Student: A cysteine sits in a loop at the heart of this site on a carboxypeptidase. How does the 67-residue minibinder meet it?

The target sequence is: MATQTYTVNAWTPKGFYQPIDMGGVLNTVKAGSTVPAKFELFAGATELTDTSVVSMGVRPIQCSLLAVQDSIDITATGNTSLRYDSTGGQYIYNWKTPNMPGSCFQLTMTAADGSHIDANFKLK

The starting binder is: GSSELDDELIRAWASNFRSYGSLVPPSVYSRFNRKLRRIQSSGRYSRRELLELENAYKRFVRAVAAA

This is the structural model for those sequences.
């Protein structure tokens, strides 16, 4: 499917939720920790819950190209995984970060309609 | 170097390179290693050199993740 196929009813992602800061800032987290990235996805008023319509990606980025750094402490355990949490009513992507302090990454959720959200991280 | 924060980043990158360098293809290894050694031997670097080193480091990190 062409990623630029335009639809009138494009889906609406919501998130990543706190404590992750959105808007281009770096979220500083302990290297090797697991980051729980939580989000919702809506087609109009209908919440989507199928994991097959969500693609998660992590790519390295340059720390020195980002001027603003936001320090947060997020600690969790576990392996990388994506699920829909029916109890909380949201997707949860657990991202096991590599033990590479000083590295920067962009986490992106891409929905099947081409919409996306991202957040930037620096490992400490 | 240009700042203490930048110097700390380069030291962290060098440390990660020592830890994981054997996992990446030779071309990725060599690109980062050459730039790092040039900076280490001169003891200083411009902003352009910092950004070029970090771009090579970014490629190194991607290769580690793919290994």
């Amino acid at each position: 499917m062409a990623t630029q196929t335009y639809t009138v009813n494009a889906w609406t992602p919501k998130g990543f939720y706190q404590p992750i800061d959105m808007g281009g800032v770096l979220n500083t987290v302990k290297a090797g920790s697991t980051v729980p990235a939580k989000f919702e996805l809506f087609a109009g008023a209908t919440e989507l819950t199928d994991t097959s319509v969500v693609s998660m990606g992590v790519r390295p980025i340059q720390c020195s190209l980002l001027a603003v750094q936001d320090s947060i402490d997020i600690t969790a355990t576990g392996n990388t995984s994506l699920r829909y949490d029916s109890t909380g009513g949201q997707y949860i992507y657990n991202w096991k970060t590599p033990n590479m302090p000083g590295s920067c990454f962009q986490l992106t959720m891409t929905a099947a309609d081409g919409s996306h959200i991202d957040a930037n991280f620096k490992l400490k | 170097g240009s700042s203490e924060l930048d110097d700390e980043l380069i030291r962290a990158w060098a440390s990660n390179f020592r830890s994981y360098g054997s996992l990446v293809p030779p071309s990725v290894y060599s690109r980062f290693n050459r730039k790092l050694r040039r900076i280490q031997s001169s003891g200083r670097y411009s902003r352009r050199e910092l950004l070029e080193l970090e771009n090579a480091y970014k490629r190194f990190v991607r290769a580690v993740a793919a290994a």

Tutor: Every structure and outcome here is computed, and none comes from a binding experiment. That cysteine is target Cys63. From the binder's first helix, Leu9 rests against it, while Trp13, Asn16 and Tyr20 hydrogen-bond to the backbone of a second target loop at Gly102, Pro101 and Asn99, respectively. From the third helix, Glu54 bonds to target Cys63 and Ser64, Tyr57 bonds to target Ser103, and Val61 covers target Pro60 and Phe105.

Student: What does the binder mutation A65L do?

Tutor: Ala65, in the third helix, has no steady contact with the target. Leucine is predicted to boost binding, and this design becomes the current lead. Leu65 reaches target Pro98 and Phe105, probably burying nonpolar surface that alanine is too short to cover.

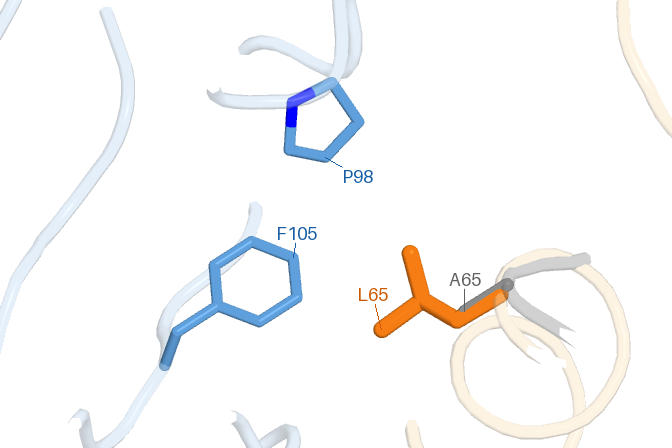
A65L beside target Pro98 and Phe105, with the old side chain gray, the new one orange and target residues blue. Each close-up shows one of several predicted models, with close polar atoms joined by dashes; a bond that most other predictions lack is treated as absent in the text.

Student: What about L9F?

Tutor: Leu9 lies against target Cys63 and Gly102. Predicted affinity is about the same, so the lead stays. Phe9 keeps Cys63 but exchanges Gly102 for target Lys122, apparently an even trade.

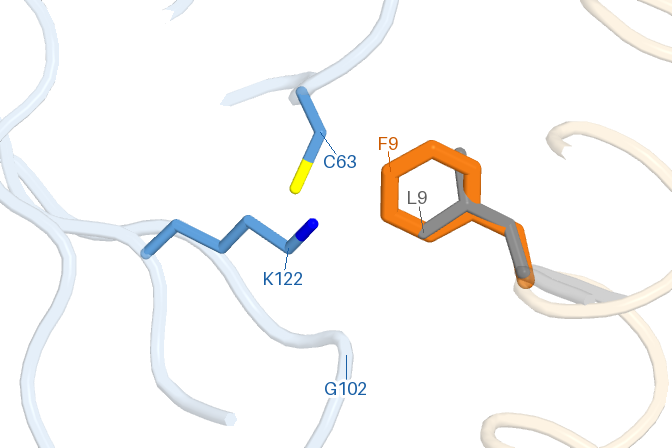
L9F with target Cys63, Gly102 and Lys122.

Student: And R47Q, E54D and Y57M together?

Tutor: In the current lead, Arg47 bonds to the backbone of target Ser64, Glu54 to Cys63 and Ser64, and Tyr57 to Ser103. The variant is far inferior by the score. The binder shifts, Gln47 loses contact, and Met57 only grazes target Met100, although Asp54 retains its hydrogen bonds. The bonds lost at 47 and 57 are plausible causes, but this round cannot separate the three mutations.

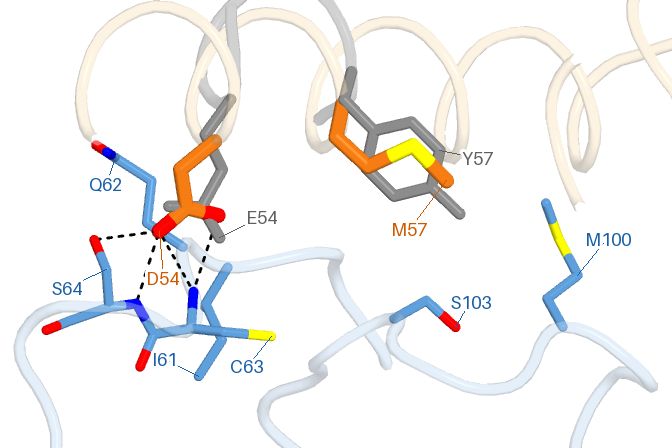
E54D and Y57M with target Ile61 to Ser64, Met100 and Ser103.

Student: How does Y57V fare alone?

Tutor: Tyr57 both leans on target Ser103 and hydrogen-bonds to it. With valine, predicted affinity is much lower, and the binder cannot be placed reliably. Valine lacks the ring's reach and its hydroxyl, so the tyrosine likely serves as an anchor.

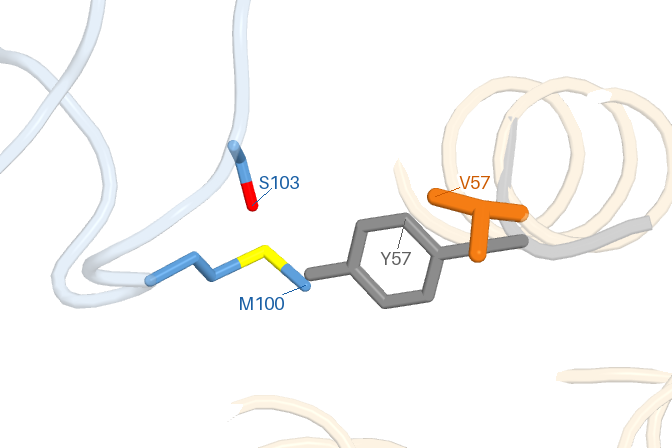
Y57V overlaid on the earlier design's pose, with target Met100 and Ser103.

Student: What happens with V28I and E54D?

Tutor: Val28, in the second helix, has no steady target partner. Glu54 touches target Gln62 and bonds to the backbone of Cys63 and Ser64 and to the Ser64 side chain. The pair is predicted to stabilize the complex, and both join Leu65 in the current lead. Ile28 still makes no steady contact, Asp54 keeps those bonds, and the backbone of binder Leu51 regains a bond to target Gln62 that disappeared with A65L. The shorter acid may draw the helix closer, though Ile28 could contribute indirectly.

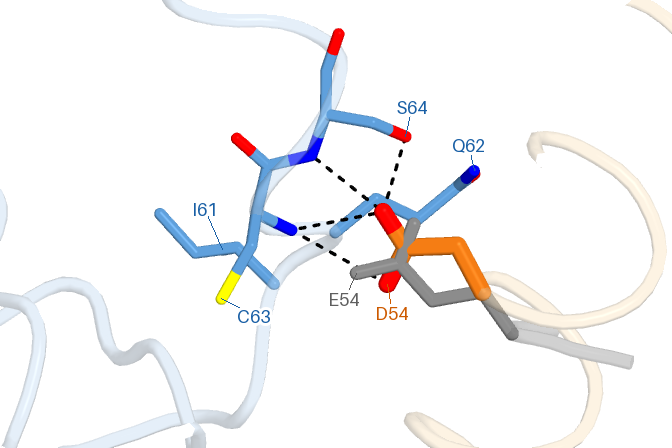
E54D with target Ile61, Gln62, Cys63 and Ser64.

Student: Suppose L9F is paired with K58E.

Tutor: Leu9 meets target Cys63 and Gly102, and Lys58 lies along target Pro60 and Ile61. This combination is predicted to diminish binding. Phe9 again swaps Gly102 for Lys122, and Glu58 adds target Gln62. Binder Trp13 gains contact with Cys63, and binder Asn55 bonds to Gln62. These added contacts do not explain the decline.

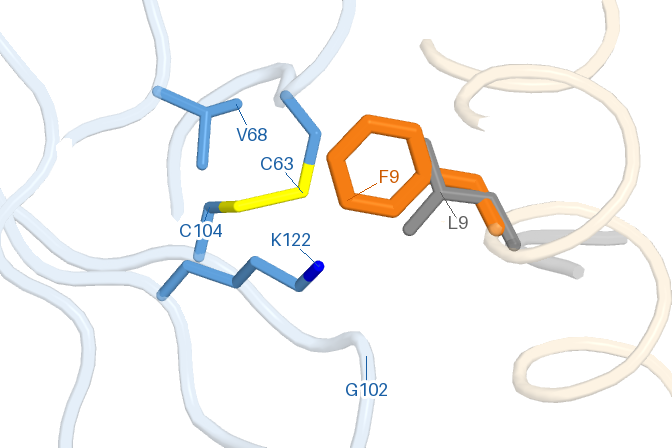
L9F with target Cys63, Val68, Gly102, Cys104 and Lys122.

Student: And L9F by itself on this lead?

Tutor: Leu9 starts from the same target partners, Cys63 and Gly102. This time the mutation is inferior by the score. Phe9 touches Cys63 and Lys122, and binder Trp13 settles against Cys63. The contacts offer no clear cause, but a mutation that is neutral in one background can cost something in another, and K58E need not explain the previous round.

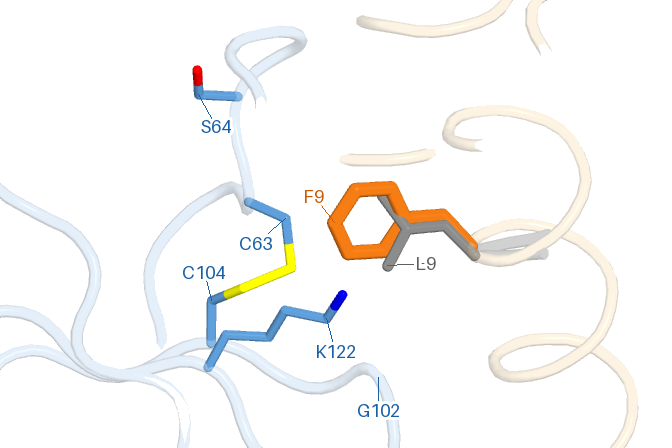
L9F with target Cys63, Ser64, Gly102, Cys104 and Lys122.

Student: What comes of D54Y with Y57G?

Tutor: Asp54 holds target Cys63 and Ser64, and Tyr57 holds target Ser103. The mutations are predicted to destabilize the complex severely, and no dependable pose emerges. Tyrosine is probably too bulky for the aspartate's place, while glycine removes a side chain and tends to loosen helices. Either might be enough.

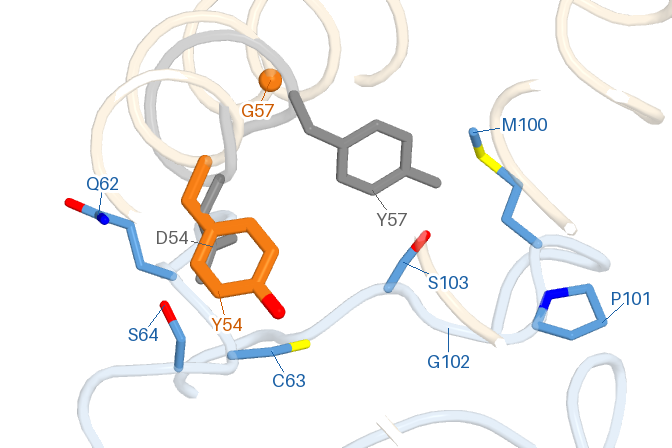
D54Y and Y57G overlaid on the earlier design's pose, with target Gln62 to Ser64 and Met100 to Ser103.

Student: How about A12V, N16I and R47T?

Tutor: Ala12 just brushes target Pro101 and Gly102. Asn16 rests on target Met100 and bonds to the Pro101 backbone, and Arg47 bonds to the target's Ser64 backbone. Predicted affinity is far lower, with the binder's position left uncertain. Isoleucine cannot replace asparagine's side-chain bond, and all three new residues branch at the beta carbon, which helices tolerate poorly. Both effects may matter.

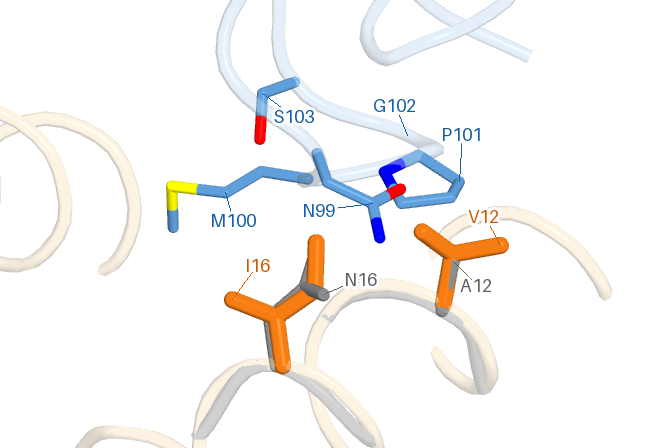
N16I and A12V overlaid on the earlier design's pose, with target Asn99 to Ser103.

Student: What do N16Q and D54Y give?

Tutor: Asn16 bonds to one target loop at Pro101, and Asp54 to the other at Cys63 and Ser64. By the score this variant is greatly inferior, and its placement is too doubtful to read contacts from. Enlarging two short polar residues plausibly spoils their fit against the backbone. Both variants containing Tyr54 fare badly, though neither isolates it.

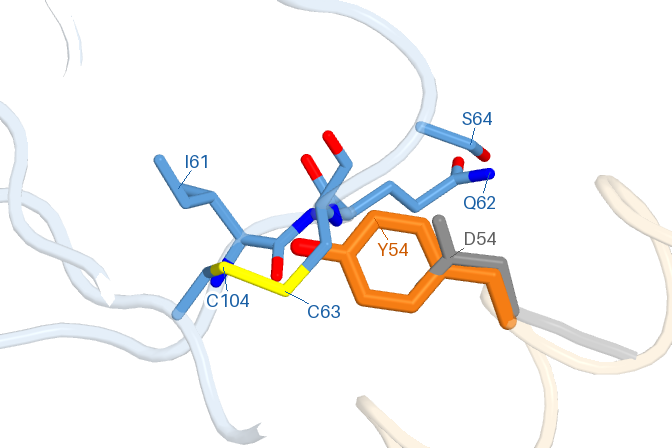
D54Y overlaid on the earlier design's pose, with target Ile61 to Ser64 and Cys104.

Student: What about two arginines, W13R and L51R?

Tutor: Trp13 bonds to the backbone of target Gly102. Leu51 touches target Ser64 and bonds through its own backbone to Gln62. The pair is predicted to diminish binding sharply. Both hydrogen bonds survive, but Arg51 gives up the Ser64 contact, binder Leu9 leaves Cys63, and binder Arg47 and Asp54 lose their bonds to the Ser64 backbone. Flexible, charged side chains may disturb the packing that holds those neighbors in place.

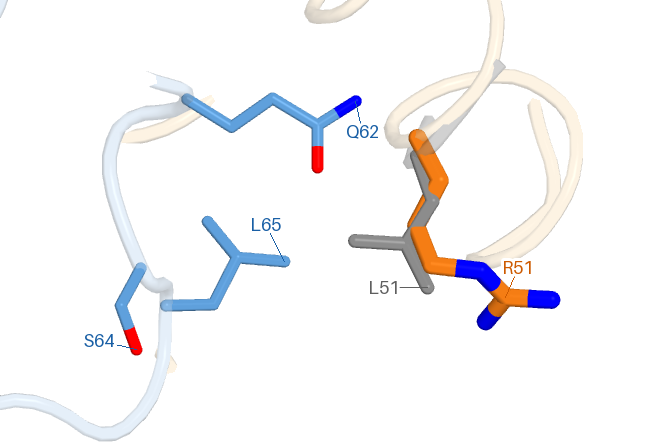
L51R with target Gln62, Ser64 and Leu65.

Student: And a round with S19R, P26S and K58Y?

Tutor: Ser19 in the first helix and Pro26 in the second have no steady target contacts, while Lys58 lies on target Pro60 and Ile61. Predicted affinity comes out much lower. Arg19 skims target Asn99, Tyr58 keeps lysine's partners and adds Gln62, and binder Asn55 bonds to Gln62. Nothing there accounts for the drop. Losing the proline might alter the binder's fold, or the lysine might matter in itself.

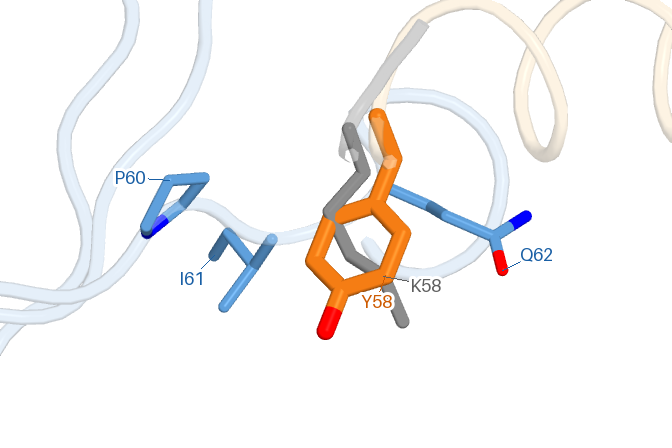
K58Y with target Pro60, Ile61 and Gln62.

Student: Where do W13T and V64L leave things?

Tutor: Trp13 bonds to target Gly102, and Val64 sits against target Met100. Together the mutations are predicted to destabilize the complex greatly, leaving no trustworthy pose. Threonine probably cannot span the distance that tryptophan does, although crowding by Leu64 is also possible.

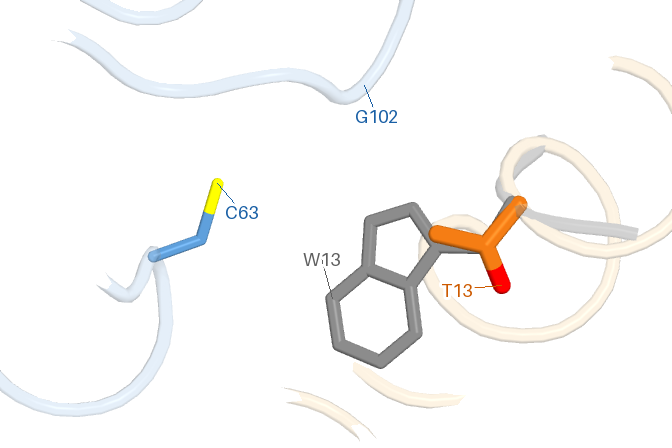
W13T overlaid on the earlier design's pose, with target Cys63 and Gly102.

Student: What if L9F comes with A12E and S19R?

Tutor: Leu9 contacts target Cys63 and Gly102, Ala12 scarcely reaches target Pro101 and Gly102, and Ser19 has no steady partner. This design is superior by the score, and all three mutations enter the current lead. Phe9 now spans target Cys63, Val68 and Lys122, Glu12 lies against Pro101 and Gly102, and Arg19 grazes Asn99. Binder Trp13 also gains Cys63. Perhaps Glu12 covers the Gly102 surface that Phe9 vacates, which would fit phenylalanine's failure to help earlier, but no single mutation can take the credit.

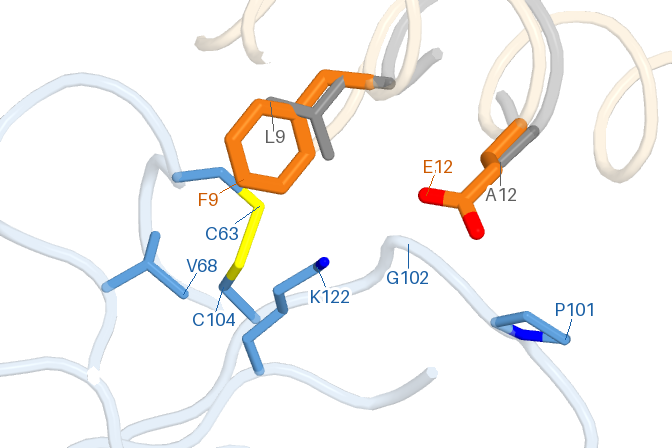
L9F and A12E with target Cys63, Val68, Pro101, Gly102, Cys104 and Lys122.

Student: What does the reversal D54E do?

Tutor: Asp54 nestles against target Gln62 and Cys63 and bonds to Cys63 and Ser64. Restoring glutamate is predicted to diminish binding greatly. Glu54 makes the same hydrogen bonds but fits less closely against Cys63. Elsewhere in the binder, Trp13 loses target Cys63, Arg47 loses Ser64, and Asn55 loses Gln62. The extra methylene likely holds the helix too far out. This single mutation also supports aspartate as the source of the gain it shared with V28I.

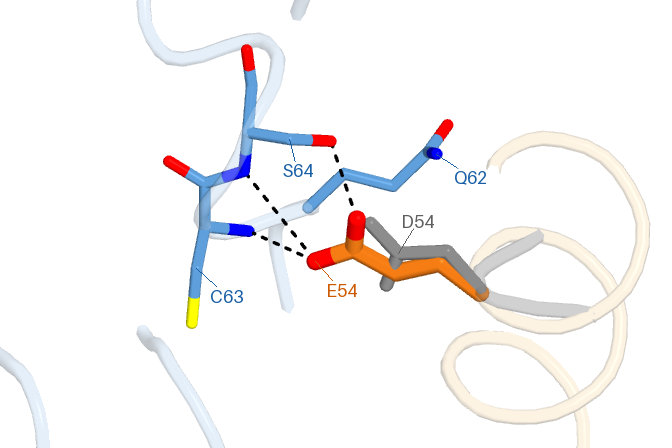
D54E with the old binder overlaid on the new pose, beside target Gln62, Cys63 and Ser64.

Student: And R47N with D54V?

Tutor: Arg47 and Asp54 both bond to target Ser64, and Asp54 also bonds to Cys63. Predicted affinity is far lower, and the binder finds no convincing position. Valine's side chain cannot hydrogen-bond and asparagine is much shorter than arginine, so the hold on this loop is probably lost.

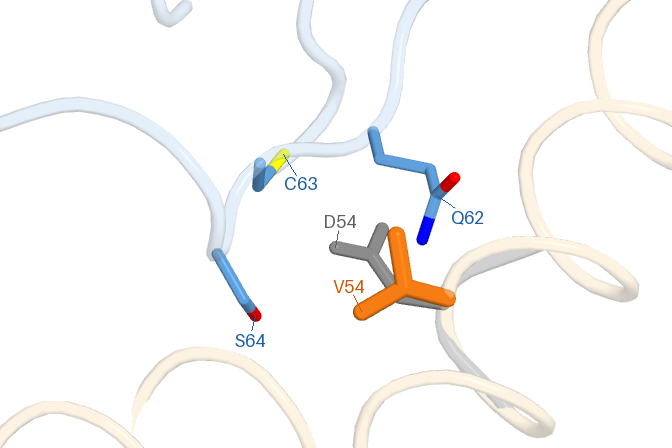
D54V overlaid on the earlier design's pose, with target Gln62, Cys63 and Ser64.

Student: Which design is best overall?

Tutor: The one carrying L9F, A12E, S19R, V28I, E54D and A65L. It is far superior to the start by the score, and its interface is predicted with confidence.

Its sequence is: GSSELDDEFIREWASNFRRYGSLVPPSIYSRFNRKLRRIQSSGRYSRRELLELDNAYKRFVRAVLAA

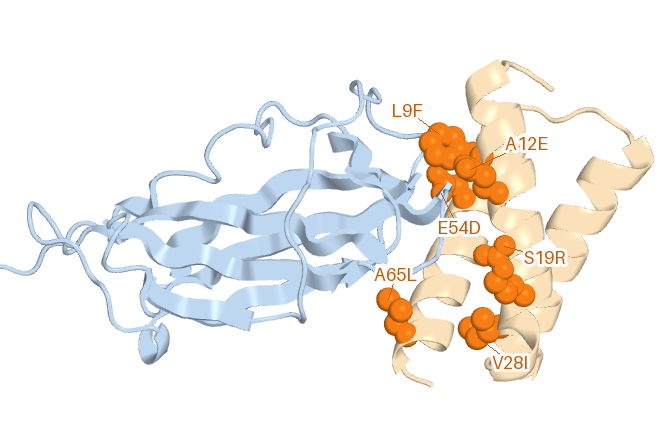
The whole final complex, with the target pale blue, the binder pale orange and side chains that differ from the start as orange spheres.

Student: So what does this target want from a binder?

Tutor: The predictions favor two helices that hydrogen-bond to the backbone of two target loops, with nonpolar packing around those bonds. The clearest preferences, each shown by a single mutation, are on the binder's third helix: a short acid at 54 for target Cys63 and Ser64, tyrosine at 57 for target Ser103, and leucine at 65 for target Pro98 and Phe105. Binder Val61 and Val64 extend that nonpolar patch over target Met100, while binder Arg47, Leu51 and Lys58 line the target from Pro60 to Ser64.

On the first helix, the predictions favor keeping Trp13, Asn16 and Tyr20 as hydrogen-bond partners for the target backbone from Asn99 to Gly102, though the first two change only alongside other mutations and Tyr20 is never varied. Phenylalanine at 9 is favored only in the company of Glu12 and Arg19.

They argue against lengthening the acid at 54 or putting valine at 57. Less directly, they also disfavor bulky or nonpolar residues at 54, arginines at 13 and 51, and replacements that strip away bonds to the target backbone. Extra contacts alone do not ensure higher predicted affinity, and a side chain's length can matter even when its own hydrogen bonds survive.